# Designing a nanobody against a DUF551 protein

Our target is a DUF551 domain-containing protein from Lachnospiraceae.

Target sequence: MNILEKILEEIEERKKAYHMYSKEVDMIAMLDIRQRMRELNCVEKIIRSHMDEVKNDDWIPVEERLPEEDERYKGRKVIDVLVTTAKGKATKVQRQSHNGYWWWGRIYGEPTAWQPLPEPYIKNPK

Starting nanobody, numbered sequentially along the chain: QVQLQESGGGLVQAGGSLRLSCAASGSTSNILRTGWYRQAPGKQRELLASIFKDGSTDYADSVKDRFTISRDNAKNTVYLQINSLKPEDTAVYYCNSIVLLSPYSNEEYWGQGTQVTVSS

Modelled complex:
Amino acid sequence: MNILEKILEEIEERKKAYHMYSKEVDMIAMLDIRQRMRELNCVEKIIRSHMDEVKNDDWIPVEERLPEEDERYKGRKVIDVLVTTAKGKATKVQRQSHNGYWWWGRIYGEPTAWQPLPEPYIKNPK
Amino acid sequence: QVQLQESGGGLVQAGGSLRLSCAASGSTSNILRTGWYRQAPGKQRELLASIFKDGSTDYADSVKDRFTISRDNAKNTVYLQINSLKPEDTAVYYCNSIVLLSPYSNEEYWGQGTQVTVSS
Repeated sequence: MNILEKILEEIEERKKAYHMYSKEVDMIAMLDIRQRMRELNCVEKIIRSHMDEVKNDDWIPVEERLPEEDERYKGRKVIDVLVTTAKGKATKVQRQSHNGYWWWGRIYGEPTAWQPLPEPYIKNPK
Repeated sequence: QVQLQESGGGLVQAGGSLRLSCAASGSTSNILRTGWYRQAPGKQRELLASIFKDGSTDYADSVKDRFTISRDNAKNTVYLQINSLKPEDTAVYYCNSIVLLSPYSNEEYWGQGTQVTVSS
């Protein structure tokens, strides 16, 4: 379960608790509970609107855009990326070039999607 | 599918020359690049020279004064002329072709290699 799903689960538990409490309180407390429920529903909607971005926002299908067509690699002759293939593995692959020709170096299977390499781990300086 | 067969290796004295051949068969019309590599015992395989579909070439700095890559399209054969050979050039020499399958995909094919041995 990713962190966004965990947060949504906690919101749902809190909404259940407010619902049970609302059955036992006076009108003023009930209006306060309604406002709090409205706020939780708004937060939940915001979280859900970003869920697809978290799941797939870094993978780019090869049919949509190849690495050399992406602005972050403008002017590069050799590009290191992560690639998925039809065989289902994600591996580091080099996108190589010569005189406007481009190809994948040392790839096993048909590429389906790619993404940028993550930033390397850097221990914080003092 | 592409099959590659190297030939032309052998034993030669330092200062001598050999011409290596890489004969390609099968679906050769989509070969983008053919390269020559070598691997000495205990060392990583290194790229020496490449020839591309457009006829352009590229060489490793270590060999560009002595090695020449060329191609005979009628025979589907790529050559590596290796001159002024030194004992440190002793290795198995491999050819390799990159074949475009689509705008998004390519495959890589290797020959079995040919031994070059340079004596003092």

Every structure and effect we discuss is predicted, and none comes from a measurement.

## Trial 1

We begin by changing the binder's Leu32 to Phe and Arg33 to His in CDR1, and Phe52 to Met in CDR2. Computed binding goes down. All three original side chains rest against target Trp103, with Leu32 also reaching target Tyr101 and Phe52 target His98. The variant cannot be placed reliably, so we can only suspect a poorer fit to this aromatic patch. The starting design remains the parent, our best so far.

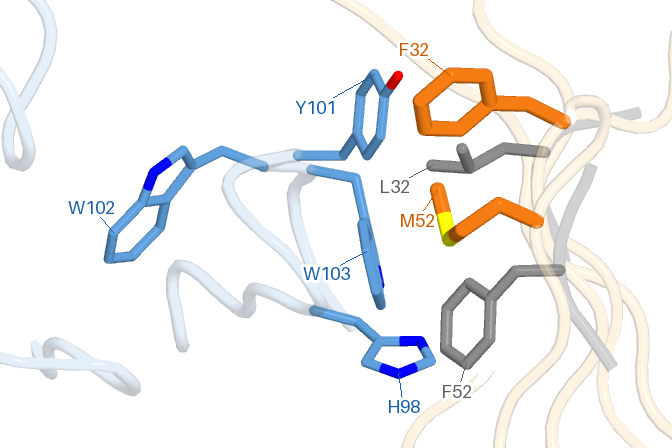
Leu32 to Phe and Phe52 to Met near target His98, Tyr101 and Trp103, with old side chains gray, new ones orange and target residues blue. Each close-up shows one of several predicted models, with close polar atoms joined by dashes; the text counts only contacts that most of the models share.

## Trial 2

Next come Leu32 to Pro, Ser50 to Ala in CDR2, and Ser105 to Trp in CDR3. This variant is predicted to bind more tightly. Where Ser105 meets only target Pro111, tryptophan spreads over target Gly109, Glu110 and Pro111 and hydrogen-bonds to the Gly109 backbone. Binder Pro32 keeps target Trp103 but lets go of Tyr101, and position 50 makes no lasting contact either way. The broad indole ring is a plausible contributor, though this trial cannot separate the edits. All three enter the new parent.

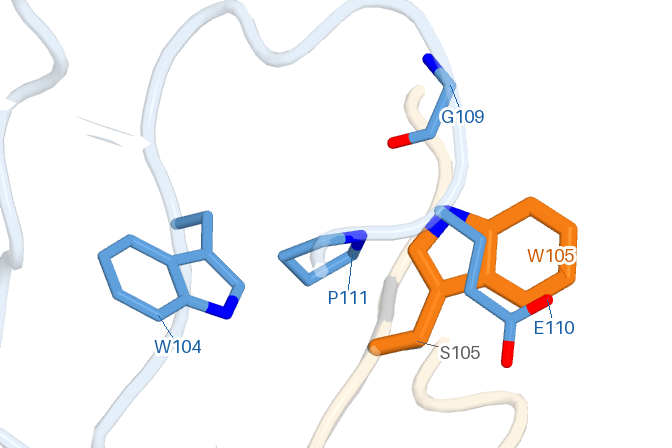
Ser105 to Trp beside target Gly109, Glu110 and Pro111.

## Trial 3

Now take Pro32 to Leu, Lys53 to Pro in CDR2, and Trp105 to Ser. Computed binding goes down sharply. Leu32 regains target Tyr101, which position 53 touches as either lysine or proline. Ser105, however, reaches only target Glu110 and lacks the backbone hydrogen bond, which may account for part of the loss.

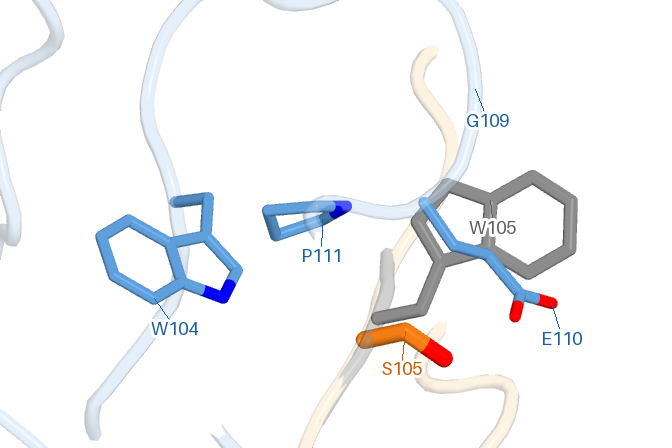
Trp105 to Ser beside target Gly109, Glu110 and Pro111.

## Trial 4

With Asp54 to Ser, Pro103 to Leu and Tyr104 to Val, the nanobody is predicted to bind far more weakly. In the parent, CDR2's Asp54 hydrogen-bonds to target Asn99. In CDR3, Pro103 grazes target Leu66, while Tyr104 lies against target Val62, Glu63 and Leu66. Valine would probably cover less of that loop, but we have no dependable pose to check.

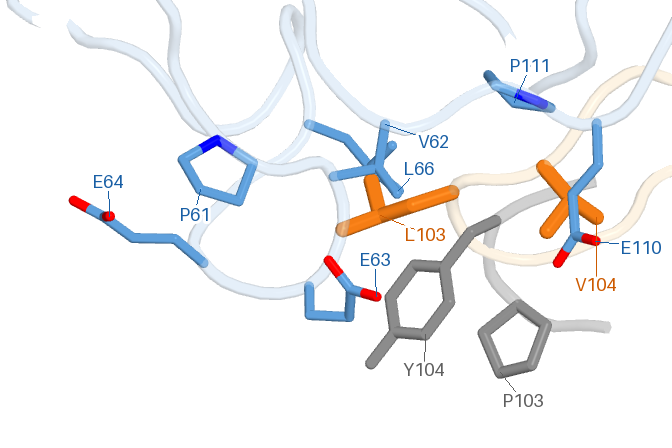
Tyr104 to Val and Pro103 to Leu, overlaid on the parent's pose near target Val62, Glu63 and Leu66.

## Trial 5

What about Phe52 to Asn, Lys53 to Arg and, in CDR3, Glu108 to Arg? Computed binding drops steeply, and no clear pose emerges. Asparagine removes a ring that sits against target His98 and Trp103. Binder Glu108 only brushes target Arg106, but an arginine there could bring like charges together.

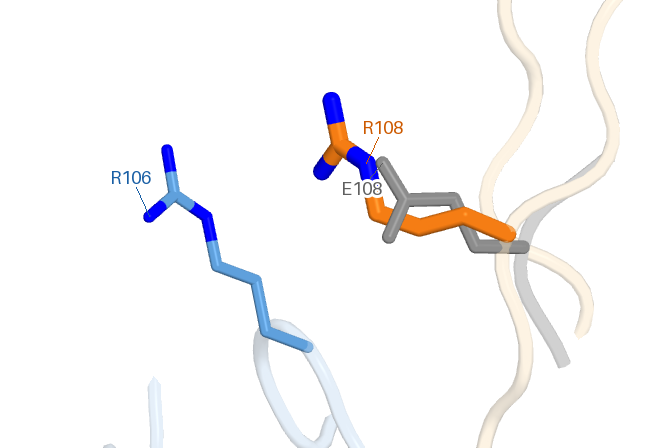
Glu108 to Arg, overlaid on the parent's pose near target Arg106.

## Trial 6

Here we change Pro32 to Lys, Lys53 to Phe and CDR3's Ile98 to Gly. The prediction is much weaker binding. The parent's Pro32 and Ile98 both lean on target Trp103, and its Lys53 on target Tyr101. Adding a charge and deleting a side chain may spoil the nonpolar cover around that tryptophan, although the variant's placement is uncertain.

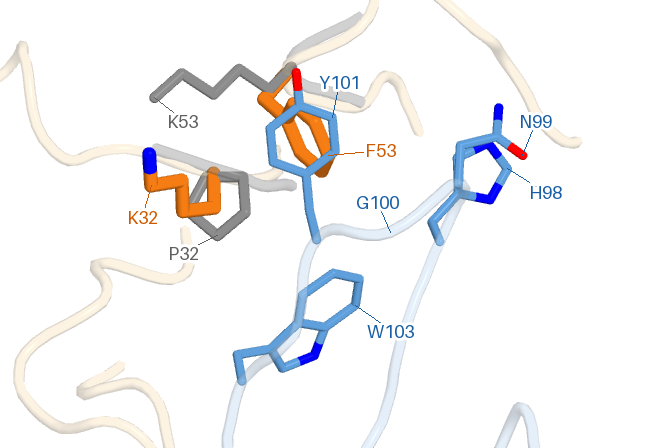
Lys53 to Phe and Pro32 to Lys, overlaid on the parent's pose near target Tyr101 and Trp103.

## Trial 7

Now consider Glu108 to Ile. Computed binding goes up. Glutamate hardly reaches target Arg106, whereas isoleucine settles against target Trp103 and Gly105. A branched hydrocarbon beside the indole seems more useful than a charge near the arginine.

The other loops adjust too. Binder Arg33 gains a hydrogen bond to target His98, and Phe52 trades target Trp103 for Asn99 and Tyr101. Binder Pro32 leaves target Trp103, and Lys53 eases away from target Tyr101. We carry Ile108 forward in the new parent.

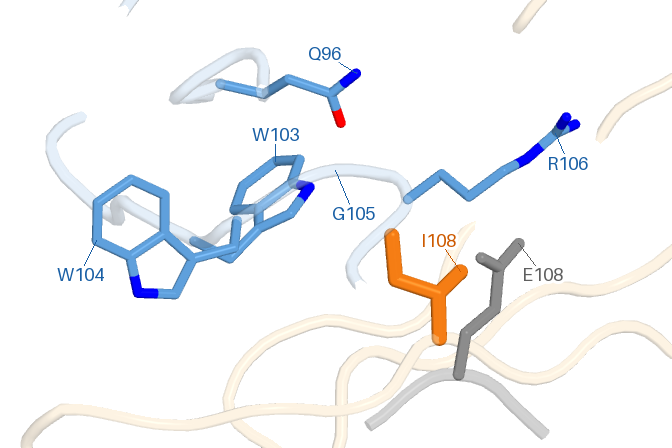
Glu108 to Ile beside target Trp103, Gly105 and Arg106.

## Trial 8

The next edits are Asp58 to Thr in CDR2, Ile98 to Val and Tyr104 to Leu. Together they are predicted to weaken binding greatly. Val98 and Leu104 keep their predecessors' partners. Thr58, though, gives up aspartate's hydrogen bond to target His98 and its contact with Asn99, and binder Arg33 also loses its bond to that histidine. These polar losses may matter, as may the smaller CDR3 side chains.

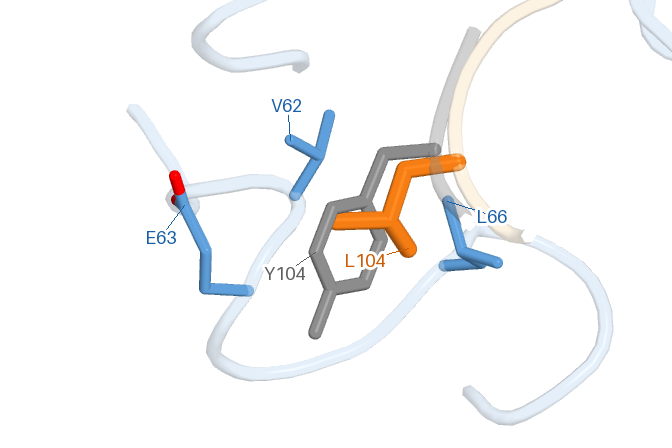
Tyr104 to Leu beside target Val62, Glu63 and Leu66.

## Trial 9

Changing Arg33 to Tyr, Phe52 to Leu and Asn106 to Met sends computed binding far down. In the parent, CDR3's Asn106 nestles against target Trp103 and Trp104 and hydrogen-bonds to the latter's backbone, which methionine's side chain cannot do in the same way. The variant is modelled somewhere else, with Tyr33 on target Leu4, Ile7 and Ile47, Leu52 on target Ile3, and Met106 around target Ile11 and Arg14. These new contacts apparently fail to replace the original site.

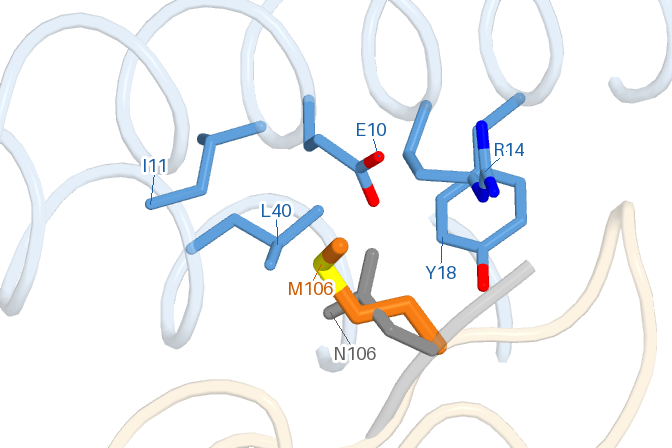
Asn106 to Met near target Glu10, Ile11, Arg14, Tyr18 and Leu40, with the parent overlaid on the new pose.

## Trial 10

We turn to Trp105 to Ser on its own. The variant is predicted to bind much more weakly. Serine keeps target Pro111 but loses Gly109, Glu110 and the backbone hydrogen bond. Farther away, binder Arg33's bond to target His98 disappears. Because the edit stands alone, we can now attribute a large effect to the tryptophan.

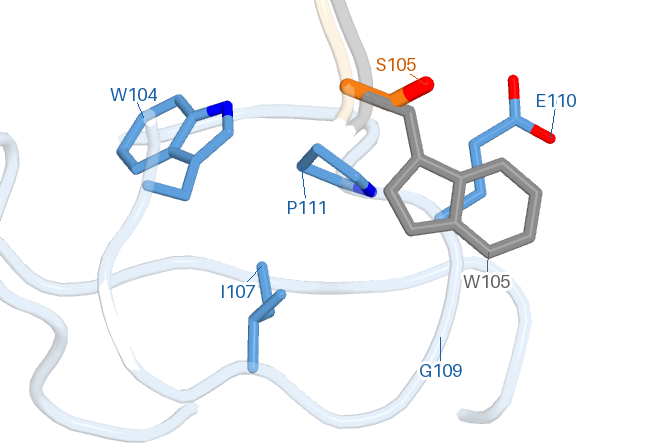
Trp105 to Ser beside target Gly109, Glu110 and Pro111.

## Trial 11

Suppose we combine Arg33 to Ile, Lys53 to Ile and Trp105 to Tyr. Computed binding falls a long way, leaving no trustworthy pose. Isoleucine cannot reproduce Arg33's hydrogen bond to target His98, and tyrosine offers target Gly109 to Pro111 a smaller ring. Lys53, only skimming target Tyr101, has less contact to lose.

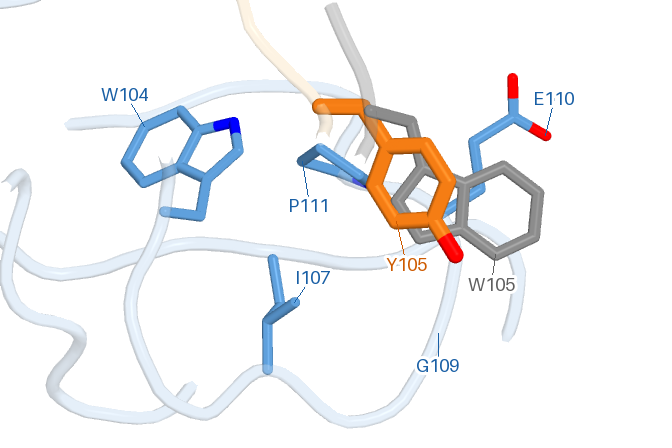
Trp105 to Tyr, overlaid on the parent's pose near target Gly109, Glu110 and Pro111.

## Trial 12

This time it is Asp58 to Thr, Tyr104 to Val and Trp105 to His. Predicted binding is far weaker, and the pose shifts. Thr58 again disengages from target His98 and Asn99. Val104 loses target Glu63 but keeps the main-chain hydrogen bond to target Trp104, and His105 loses target Gly109 entirely. Several small retreats may be adding up.

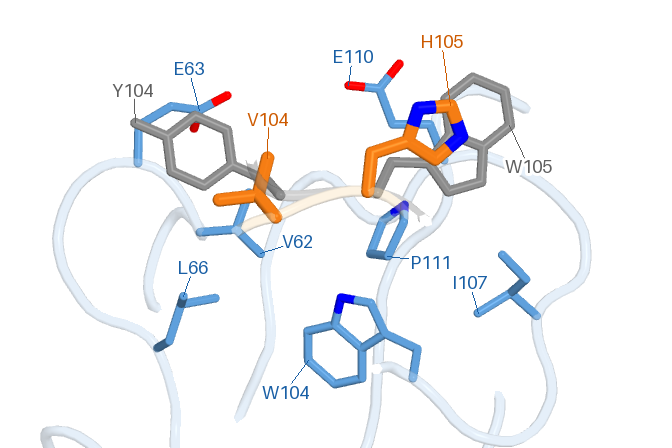
Tyr104 to Val and Trp105 to His near target Val62, Glu63, Leu66, Glu110 and Pro111.

## Trial 13

After Pro32 to Leu, Arg33 to Ile and Asp58 to Asn, computed binding goes down markedly. The parent's Pro32 touches target Tyr101, while its Arg33 and Asp58 both hydrogen-bond to target His98. Replacing both charged partners may undo that arrangement, but the variant has no reliable pose to show us.

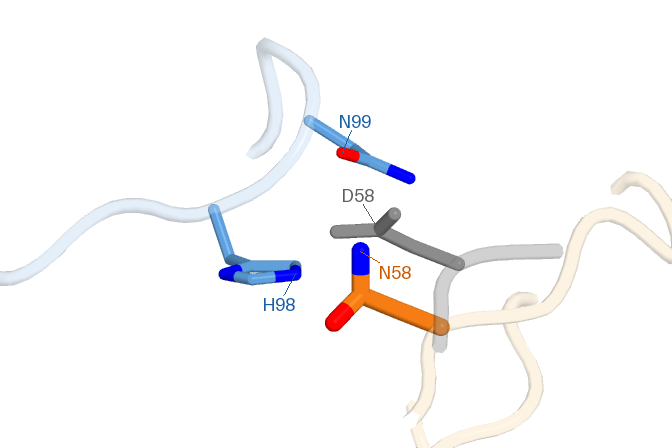
Asp58 to Asn beside target His98 and Asn99.

## Trial 14

Next we have Lys53 to Trp, Trp105 to Asn and Ile108 to Glu. This nanobody is predicted to bind far more weakly, and its position is unresolved. It gives up both the indole over target Gly109 to Pro111 and the isoleucine against target Trp103, so the result agrees with our single edits at those positions.

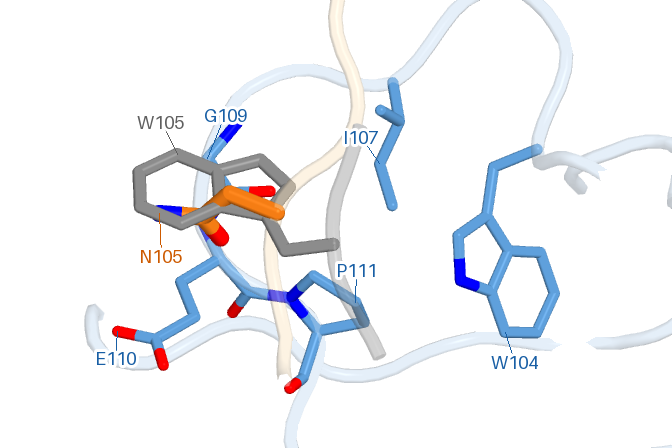
Trp105 to Asn, overlaid on the parent's pose near target Gly109, Glu110 and Pro111.

## Trial 15

How do Arg33 to Leu, Thr57 to Gln and Tyr104 to His fare? Computed binding goes down heavily. Leucine cannot donate arginine's hydrogen bond to target His98, and histidine may suit the nonpolar target Val62 and Leu66 less well than tyrosine. Thr57, in CDR2, scarcely meets target Asn99. Without a credible pose, the cause stays open.

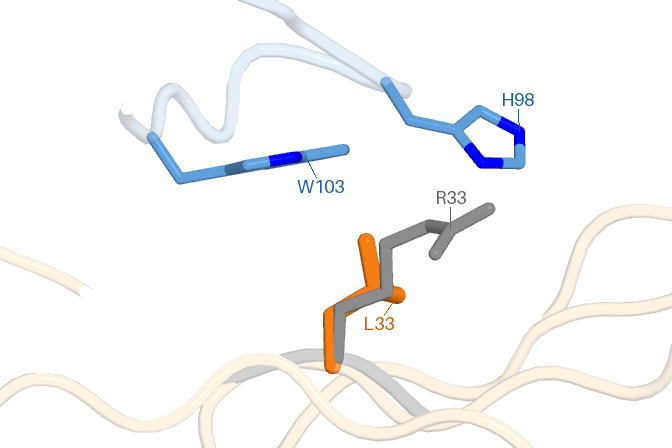
Arg33 to Leu, overlaid on the parent's pose near target His98 and Trp103.

## Trial 16

Take Asp58 to Phe, Tyr104 to Gly and Ile108 to Leu. Much weaker binding is predicted, with no settled pose. Phenylalanine lacks aspartate's means of hydrogen bonding to target His98, while glycine removes the ring against target Val62 and Leu66 and may loosen CDR3. We cannot judge the milder leucine edit in this company.

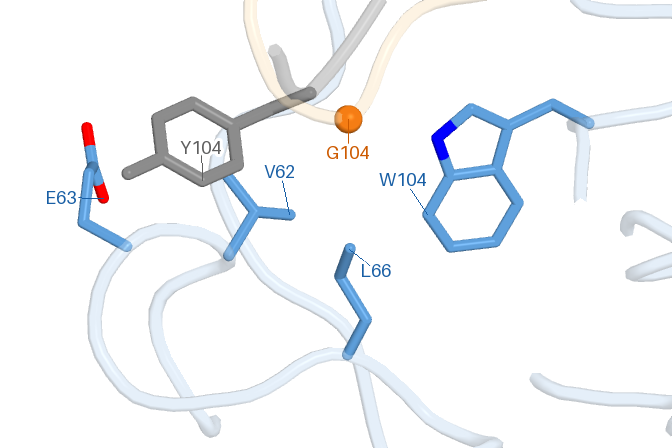
Tyr104 to Gly, overlaid on the parent's pose near target Val62, Glu63 and Leu66.

## Trial 17

With Pro32 to Tyr, Lys53 to Trp and Trp105 to Leu, computed binding plunges. The bulky new rings could crowd target Tyr101, and leucine has no side-chain donor for the target's Gly109 backbone. Both ideas are inferences from the parent, since this variant cannot be positioned with confidence.

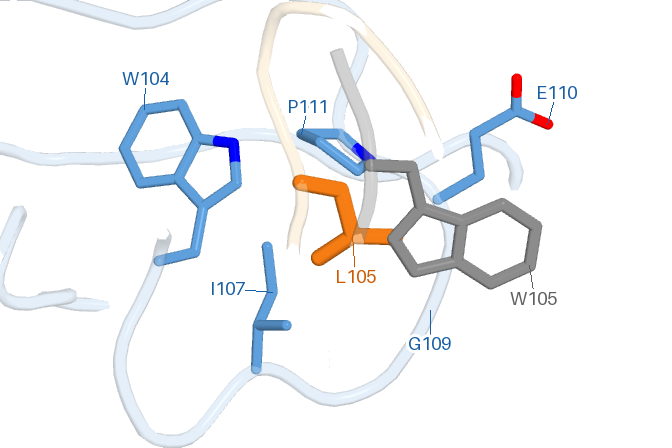
Trp105 to Leu, overlaid on the parent's pose near target Gly109, Glu110 and Pro111.

## Trial 18

Now consider Trp105 to Tyr alone. It is predicted to bind more weakly, though the loss is smaller than with serine. Tyrosine still covers target Gly109, Glu110 and Pro111 but misses the hydrogen bond to Gly109. That suggests tryptophan contributes both an aromatic surface and a well-placed NH.

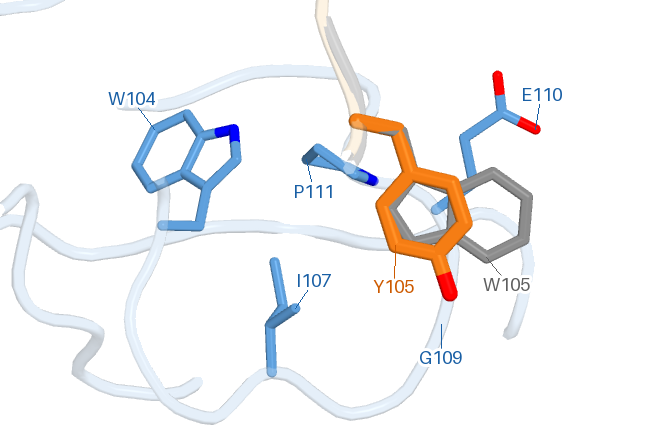
Trp105 to Tyr beside target Gly109, Glu110 and Pro111.

## What this target wants

The best design comes from trial 7 and carries Leu32 to Pro, Ser50 to Ala, Ser105 to Trp and Glu108 to Ile. It has a confidently modelled interface and is predicted to bind far more tightly than the start.

Final sequence: QVQLQESGGGLVQAGGSLRLSCAASGSTSNIPRTGWYRQAPGKQRELLAAIFKDGSTDYADSVKDRFTISRDNAKNTVYLQINSLKPEDTAVYYCNSIVLLSPYWNEIYWGQGTQVTVSS

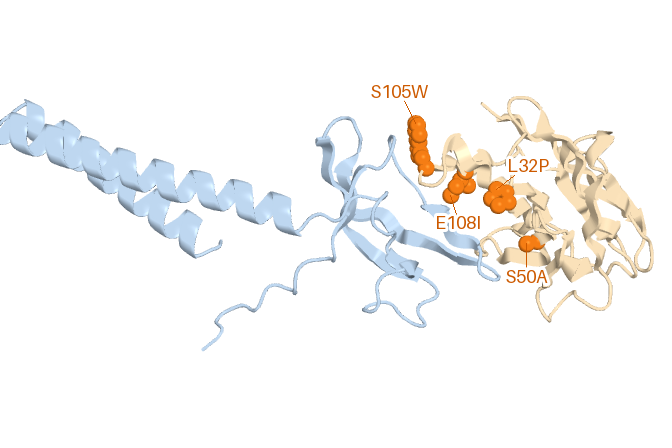
The final complex, with the target pale blue, the binder pale orange and side chains that differ from the start as orange spheres.

The predictions most clearly favor tryptophan at binder position 105, covering target Gly109 to Pro111 and bonding to its backbone, and nonpolar isoleucine at 108, against target Trp103.

The remaining evidence comes from combined edits and is less certain. In CDR3, it favors aliphatic Ile98 on target Trp103, aromatic Tyr104 against target Val62, Glu63 and Leu66, and Asn106's amide at the target's Trp104 backbone. In the other loops, it favors Arg33 and Asp58 as hydrogen-bond partners for target His98, with Phe52's ring alongside. Pro32 and Ala50 are never tested alone.

So the predictions advise against shrinking position 105 or returning glutamate to 108 and, more tentatively, against trimming binder Tyr104 or stripping target His98 of its polar partners.